Designing a minibinder for a Serratia DUF7480 protein

Our surface today is a stretch of strands, edged by loops, on a DUF7480 domain-containing protein from Serratia. Hydrophobic side chains lie there among polar and charged ones, and a 65-residue minibinder with three helices covers them.

Here is the target: MIMEKRKYLATLCSILMLSACESRILDIQAAKVNVVDDKVCLQVPAKSHEYLNGIQIVEADKENEAFRKYFDVNESQPLLLSQDSCVPDFGYPFKEGHTYGFLTETFFKGEGQSGGRNFSSSFRLYRESGVLKVEQIR

And here is the starting binder: MDEEILYRIERPFFDNRIDGAVAGKHKNDFDEPYGKKYKGFSEEEKERQAEEDFEEFFKELLEKQ

Computed backbone of the complex, before any changes:
């Protein structure tokens, strides 16, 4: 009796822990940030059929004014992501000497809309000897 | 490592997830990924859980750096 109750409790705890691990959609993976053609370029390790769900950009010292651009799942044409291209920033005015966080949220088309991933990088943007550069913090 | 700056920059990403409606159009996407886990939770309970998730995420982030 006690061993059976412990077995059920262990199974229940395992199920709860697995659900908590999967609920780590808040588990933000690392993106890479570079400068391409004098512009900030965020790249994510996109997989086949992985599409852009939205972005967020946060400026240090202005964290309450985050830029957020998300698409209507039912009405928007989804953008296919590629690990060879920059994630669109929709004209966000990045400024030299400022520190940013840039998050990309994705989804996979065709296999349930709930299977998305999150990627971000935090970086400092600066210009050195006329050249735009980025220092990735994470 | 700029831990304080990182904390402040990363935290707003979780505020958007807590509300689920900040962007106004991804409610079913955000609710469904772990919405089944939080089914029946009040907005206050969802907010508390998301705050705990951020603290866990940030602790793990620093440990990996």
């Amino acid at each position: 009796m006690i061993m059976e109750k412990r077995k059920y409790l262990a199974t229940l705890c395992s199920i709860l822990m697995l659900s908590a691990c999967e609920s780590r959609i808040l588990d933000i993976q690392a993106a890479k940030v570079n400068v391409v053609d004098d512009k900030v370029c965020l790249q994510v390790p996109a997989k086949s059929h992985e599409y852009l769900n939205g972005i967020q950009i946060v400026e240090a010292d202005k964290e309450n004014e985050a830029f957020r651009k998300y698409f209507d799942v039912n009405e928007s044409q989804p953008l296919l992501l590629s690990q060879d291209s920059c994630v669109p920033d929709f004209g966000y005015p990045f400024k030299e000497g400022h520190t940013y966080g840039f998050l990309t949220e994705t989804f996979f088309k065709g296999e349930g809309q709930s299977g998305g991933r999150n990627f971000s990088s935090s970086f400092r943007l600066y210009r050195e000897s006329g050249v735009l550069k980025v220092e990735q913090i994470r | 490592m700029d831990e304080e700056i990182l904390y402040r920059i990363e935290r707003p990403f979780f505020d958007n997830r807590i509300d689920g409606a900040v962007a106004g159009k991804h409610k079913n996407d955000f609710d469904e990924p772990y919405g089944k886990k939080y089914k029946g939770f009040s907005e206050e309970e969802k907010e508390r859980q998301a705050e705990e998730d951020f603290e866990e995420f940030f602790k793990e982030l620093l440990e990996k750096q």

Every structure and every effect on binding you will meet is a computer model's estimate, and none has been measured.

At the start, the binder's first helix lies across the strands, and the other two helices reach the target's loop around L26. We compare each mutant with the best design so far, and keep its mutations only if it comes out ahead.

From what the model says, N28->S + P33->Y likely enhances binding. In a binder loop, N28 has no steady partner, whereas the smaller S28 rests against the target's G116 and hydrogen-bonds to its N118. In helix 2, Y33 only grazes the target's I25, where proline packed. The binder's R17 also picks up the target's L103 and N118. Serine looks like the useful change, but we cannot separate the two, and both go forward.

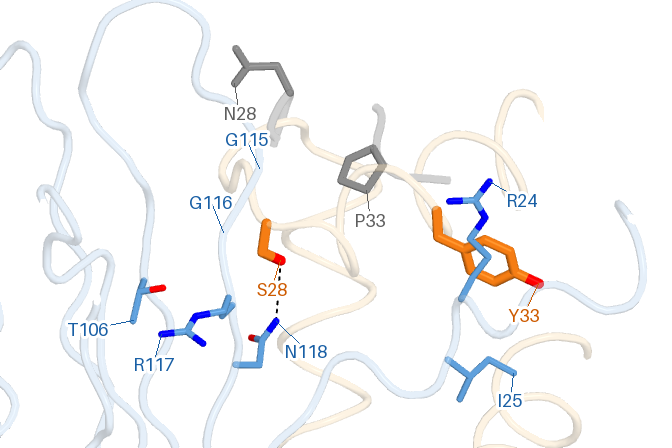
N28->S + P33->Y near the target's I25, G116 and N118, with old side chains gray, new ones orange and target residues blue. The close-ups each come from a single predicted structure, whose polar contacts are dashed; some don't hold up in repeat predictions, and the text doesn't count them.

Next we try R17->L, and the predicted verdict is a large loss. This helix 1 arginine forms a salt bridge with the target's D27 and a hydrogen bond with its N118. Leucine can do neither, and lies against the target's I28 and N118 in a different pose. In this setting, the polar contacts may hold the binder in place.

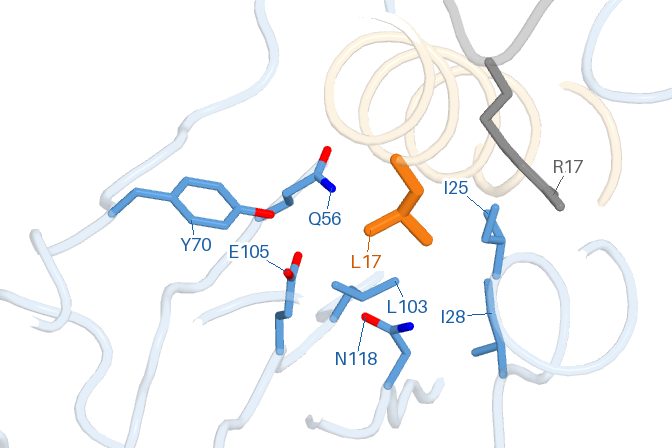
R17->L with the target's I28, L103 and N118, the old binder overlaid on the new pose.

Predicted binding for R8->P + D31->V seems far weaker than for the best design so far. The model cannot place this mutant with confidence. Valine removes a helix 2 charge close to the target's like-charged E105, but proline gives up a salt bridge to the target's D61 and may distort helix 1.

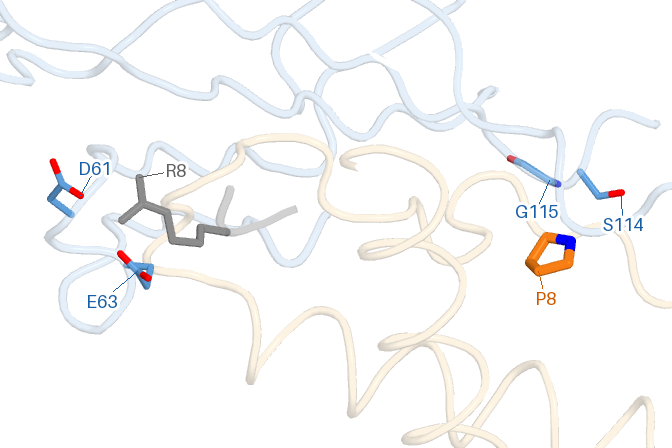
R8->P, overlaid on the earlier pose, with the target's D61 and E63.

Applied to this binder, L6->R + E10->K + Y33->F is predicted to be detrimental. Position 6 still lies against the target's I137 and R138, and position 33 still makes only glancing contact. K10 keeps a hydrogen bond to the target's S120, but trades the salt bridge with its R138 for a bond to that residue's backbone. Two new positive charges beside an arginine plausibly explain the loss.

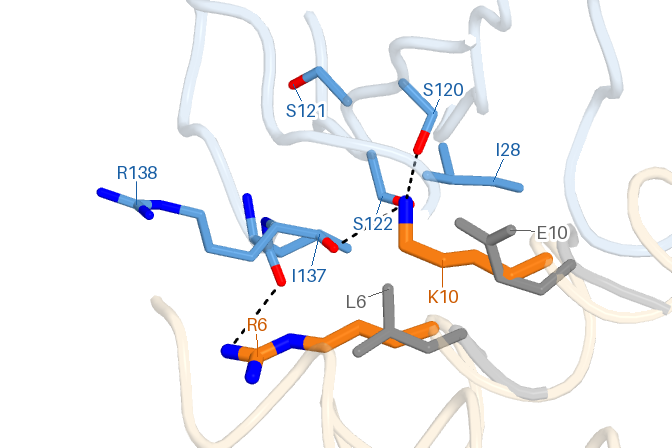
E10->K + L6->R beside the target's S120, I137 and R138.

For F13->H + H26->F + K64->W, the computed outcome is a large loss. No reliable pose emerges. The binder's F13 had covered the target's Q56, V58, G101, F102 and L103, a largely hydrophobic patch that probably suits histidine less well. But the loop's H26 also gives up its hydrogen bond to the target's E105, and helix 3 gains bulk where K64 met the target's L26, so the blame may be shared.

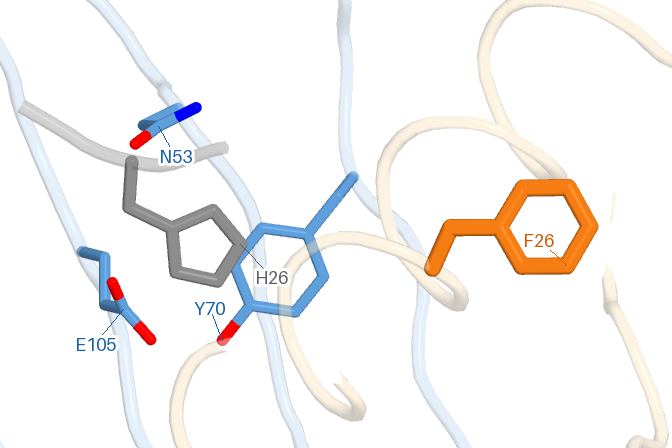
H26->F, overlaid on the earlier pose, with the target's N53, Y70 and E105.

With L6->F + I9->V, the modelled interaction loses a great deal of strength. F6 keeps the target's R138 but lets go of I137, while the shorter V9 leaves the target's V58 for A60 and Y100. The pose shifts, and hydrogen bonds to the target's Q56 and R68 disappear. Side-chain shape here seems to set how helix 1 sits.

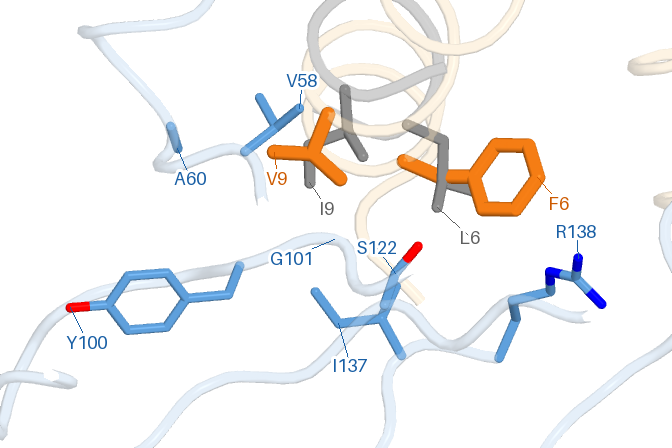
I9->V + L6->F among the target's V58, A60, Y100, I137 and R138.

The model suggests that H26->G diminishes binding. The binder's histidine leans on the target's Y70 and hydrogen-bonds to its E105, while glycine merely brushes the stretch from Y70 to D72. The pose shifts too, perhaps because the loop has lost an anchor.

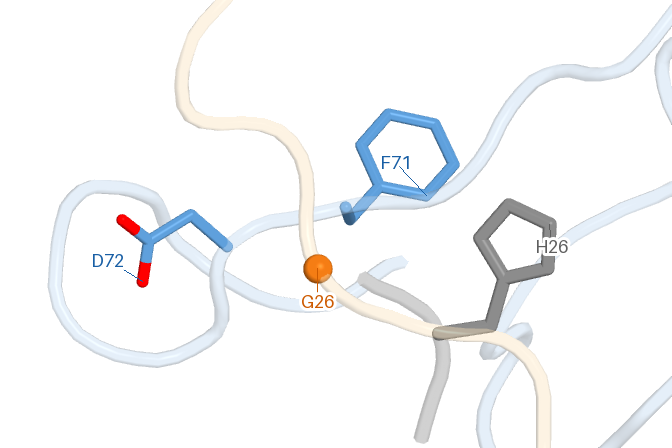
H26->G near the target's F71 and D72, the old binder overlaid on the new pose.

We turn to R8->E + I9->V, where the computed verdict is a heavy loss. There is no trustworthy pose to inspect. Glutamate puts a negative charge where arginine met the target's acidic D61 and E63, so repulsion is a reasonable guess. Shortening I9, which touched the target's V58 and G101, may add to it.

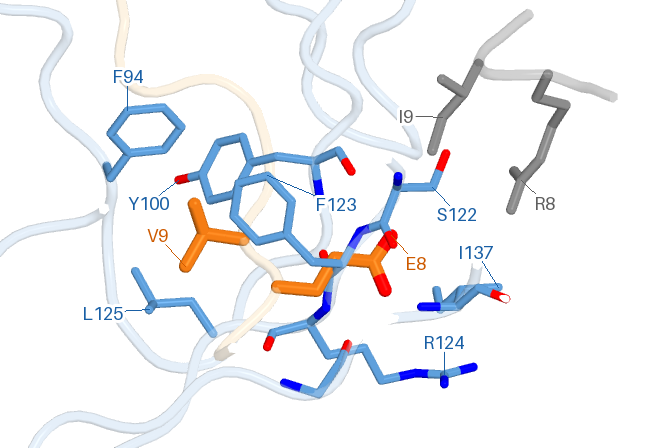
I9->V + R8->E, overlaid on the earlier pose, with the target's Y100, S122 and R124.

Binding for Y33->K looks far weaker in the prediction than for the best design so far. The tyrosine hardly reaches the target's I25, yet with lysine the model finds no convincing placement. The contacts do not explain this.

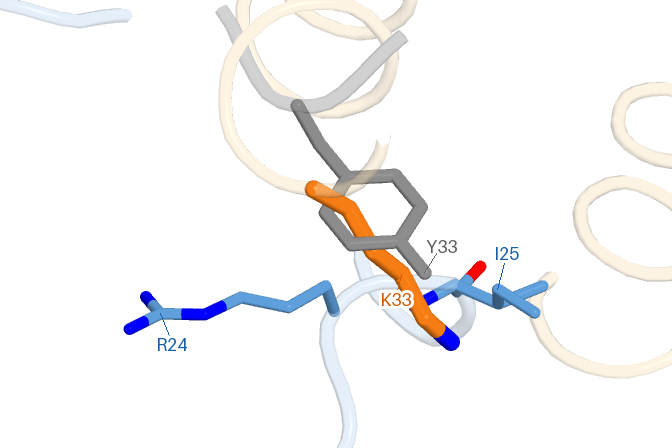
Y33->K, overlaid on the earlier pose, with the target's R24 and I25.

In this binder, N16->Y is predicted to benefit binding. The helix 1 asparagine hydrogen-bonds to the target's Q56 and lies against Q56 and R68. Tyrosine gives up the bond, keeps the packing and reaches the target's Y70 as well. The broader aromatic contact presumably outweighs the lost bond, and we carry Y16 forward.

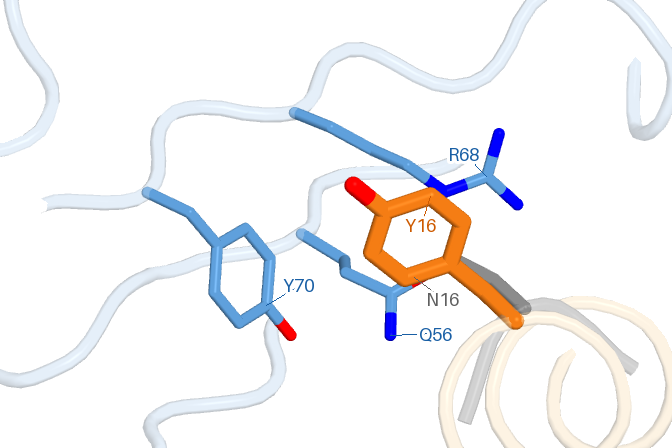
N16->Y against the target's Q56, R68 and Y70.

The predicted outcome for Y16->N + R17->L + H26->G, against the best design so far, is a gain. N16 leaves the target's Y70 and recovers its bond to Q56. L17 exchanges arginine's contacts with the target's L103, E105 and N118 for packing on I28 and N118. G26 loses touch with the target's Y70. Elsewhere, the binder's F13 reaches the target's S120, and the binder's Y34 hydrogen-bonds to the target's D27.

Notice that L17 and G26 each lost alone, and that N16 undoes a gain. The contacts do not fully explain the reversal, though the changes may together let the binder settle more favorably. We keep all three.

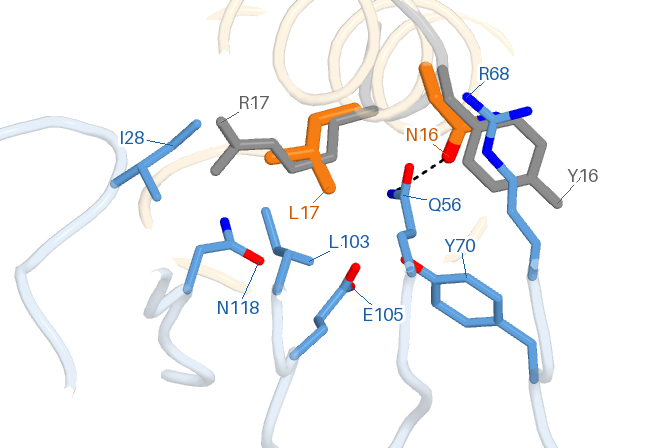
R17->L + Y16->N among the target's I28, Q56, R68 and N118.

With D2->S + L17->F, the computed interaction weakens sharply. Serine drops a salt bridge to the target's R124. Phenylalanine leaves the target's I28 and spreads over L26, L103, E105 and N118, while the pose shifts and hydrogen bonds to its S120 and Q56 break. The ring may be too bulky for the earlier fit.

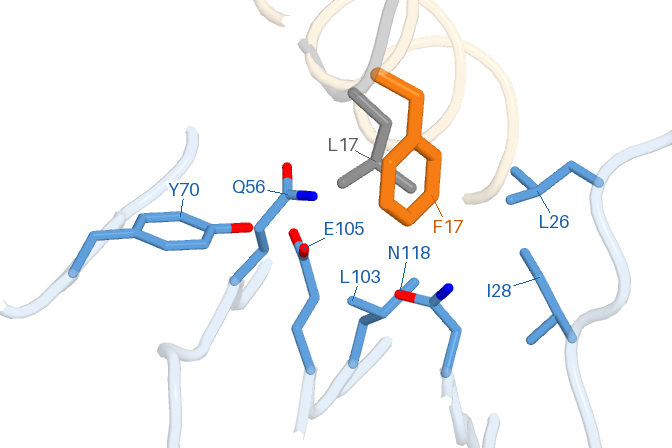
L17->F with the target's L26, I28, L103, E105 and N118.

Going by the model, G20->R + K64->Q likely strengthens binding. Where glycine had no lasting contact, R20 reaches from helix 1 to the target's Y70 and forms a salt bridge with its E105. Q64 stays on the target's L26 but loses lysine's bond to the backbone of R24. The new charge pair is an attractive explanation, though it is not tested alone. Both mutations stay.

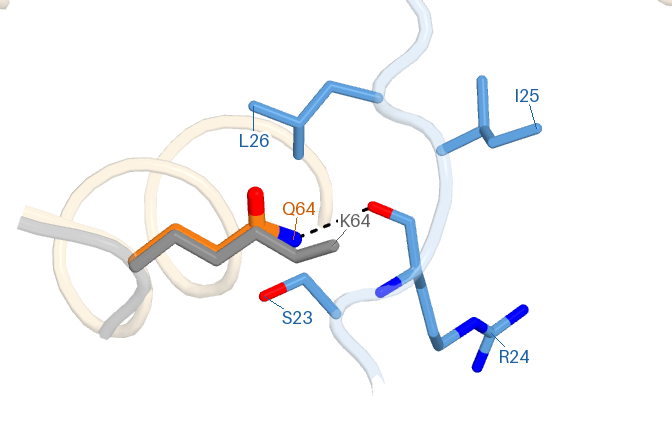
K64->Q beside the target's R24 and L26.

Now take F14->Y + A23->N + L61->F, whose predicted verdict is a large loss. Position 14 moves from the target's D27 to L26 and I28, position 23 has no steady contact either way, and F61 in helix 3 loses leucine's hold on the target's R138. The pose shifts and the binder's S28 loses its contacts, which suggests that the larger side chains disturb the wider fit.

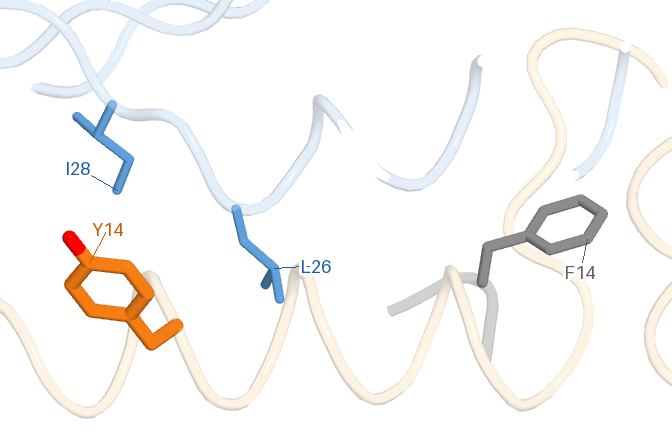
F14->Y with the target's L26 and I28, the old binder overlaid on the new pose.

Expected binding for L6->S + I9->R + Y34->I falls far below that of the best design so far. The model settles on no dependable pose. Arginine brings a long, charged side chain to where I9 nestled among the target's V58, A60, Y100 and G101, probably a poor match. Serine also offers less to the target's I137 and R138, and isoleucine cannot make tyrosine's hydrogen bond to its D27.

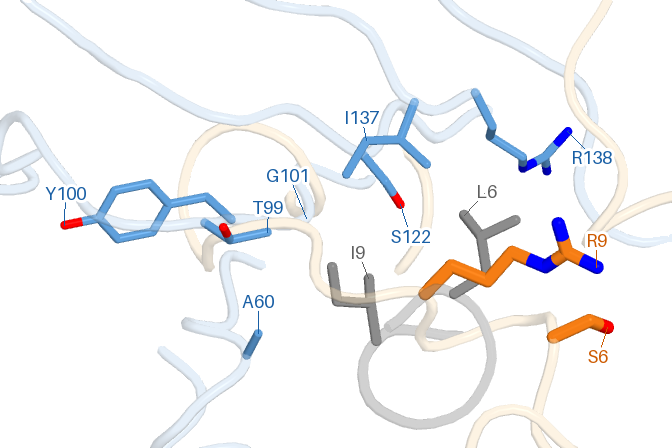
I9->R + L6->S, overlaid on the earlier pose, with the target's A60, Y100, I137 and R138.

Applied here, D2->A is predicted to be about neutral. Alanine loses the salt bridge to the target's R124 and only skims its I137, and the binder's I9 and P12 lose contacts too. That bridge, at the tip of helix 1, apparently matters little, which hints that F17 was the greater problem in D2->S + L17->F. We retain D2.

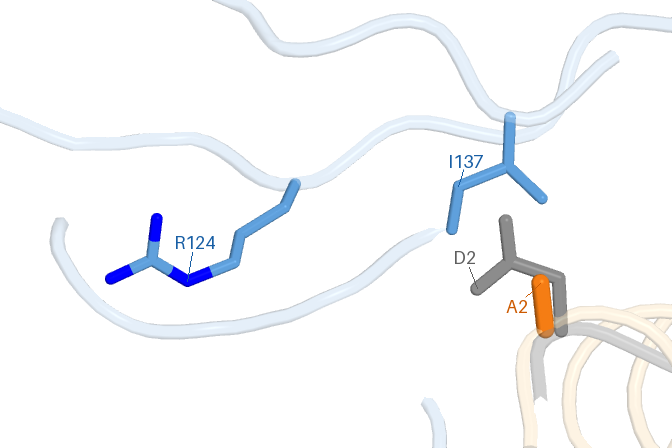
D2->A beside the target's R124 and I137.

For E10->H + L17->V + R20->Y, the modelled outcome is a steep loss. H10 gives up the salt bridge to the target's R138 and the bond to its S120. V17 touches the target's L26 in place of I28 and N118, and Y20 keeps the target's Y70 but loses the bridge to E105. Losing these charge pairs together is a likely cause.

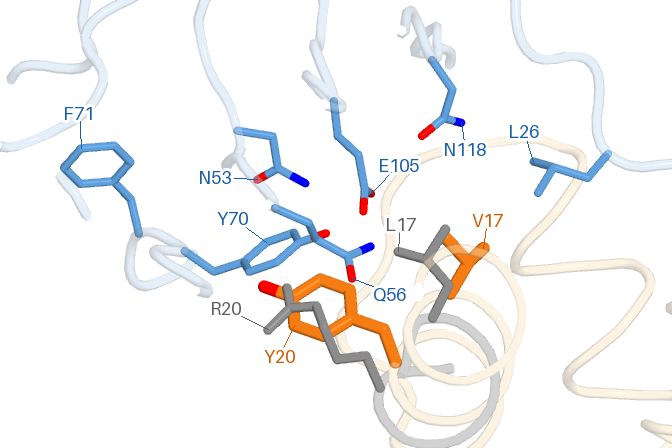
L17->V + R20->Y with the target's L26, Y70, E105 and N118.

With R8->Y + S28->H + Q64->L, the predicted interaction loses much of its strength. Positions 8 and 64 keep their target partners, E63 and L26. H28 touches the target's G115 and G116, where serine touched E105 and G116, and the neighboring binder residue D29 loses its backbone hydrogen bond to G116. Histidine may crowd this close approach, though the other mutations could contribute.

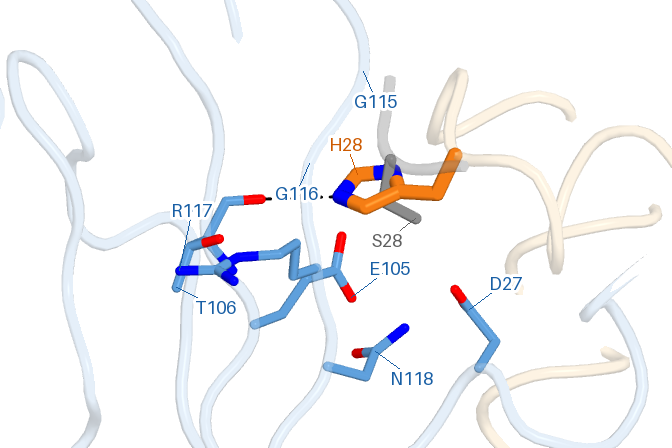
S28->H near the target's E105, G115 and G116.

The best design overall is therefore the one reached with G20->R + K64->Q. Relative to the start it carries R17->L + G20->R + H26->G + N28->S + P33->Y + K64->Q, and it is predicted to bind far better, with a confidently modelled interface.

Its sequence is: MDEEILYRIERPFFDNLIDRAVAGKGKSDFDEYYGKKYKGFSEEEKERQAEEDFEEFFKELLEQQ

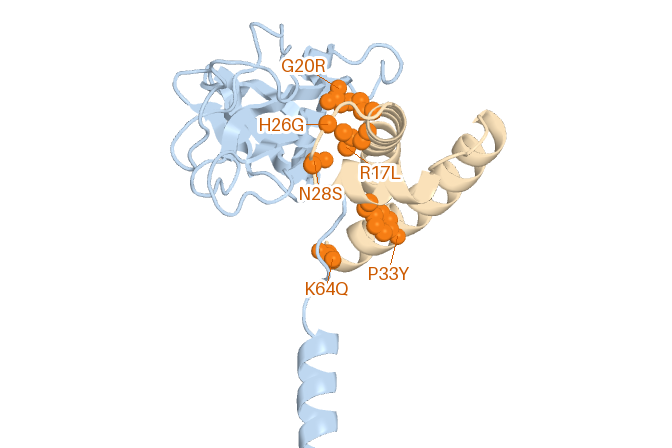
The final complex, with the target pale blue, the binder pale orange and the side chains that differ from the start as orange spheres.

So what does this target want? The predictions favor a first helix with a hydrophobic center: I9 against the target's V58, A60 and Y100, F13 across its G101 to L103, and L17 at its I28. Around that center they favor complementary charges, with the binder's E10 facing the target's R138 and the binder's R20 facing its E105. Leucines at binder positions 6 and 61 also meet R138, and position 16 can serve the target's Q56 and R68 with asparagine or tyrosine, depending on its neighbors. Further along, the favored binder has a small serine at 28, a backbone close to the target's G116, and Y34 bonded to the target's D27.

The predictions argue against proline or an acid at binder position 8, a positive charge at 9, 10 or 33, a shorter side chain at 9, a polar ring at 13, and extra bulk at 17 or 28, although most of these were tried only alongside other mutations. They also favor judging mutations in context, since L17 and G26 each lose alone, yet both belong to the best design.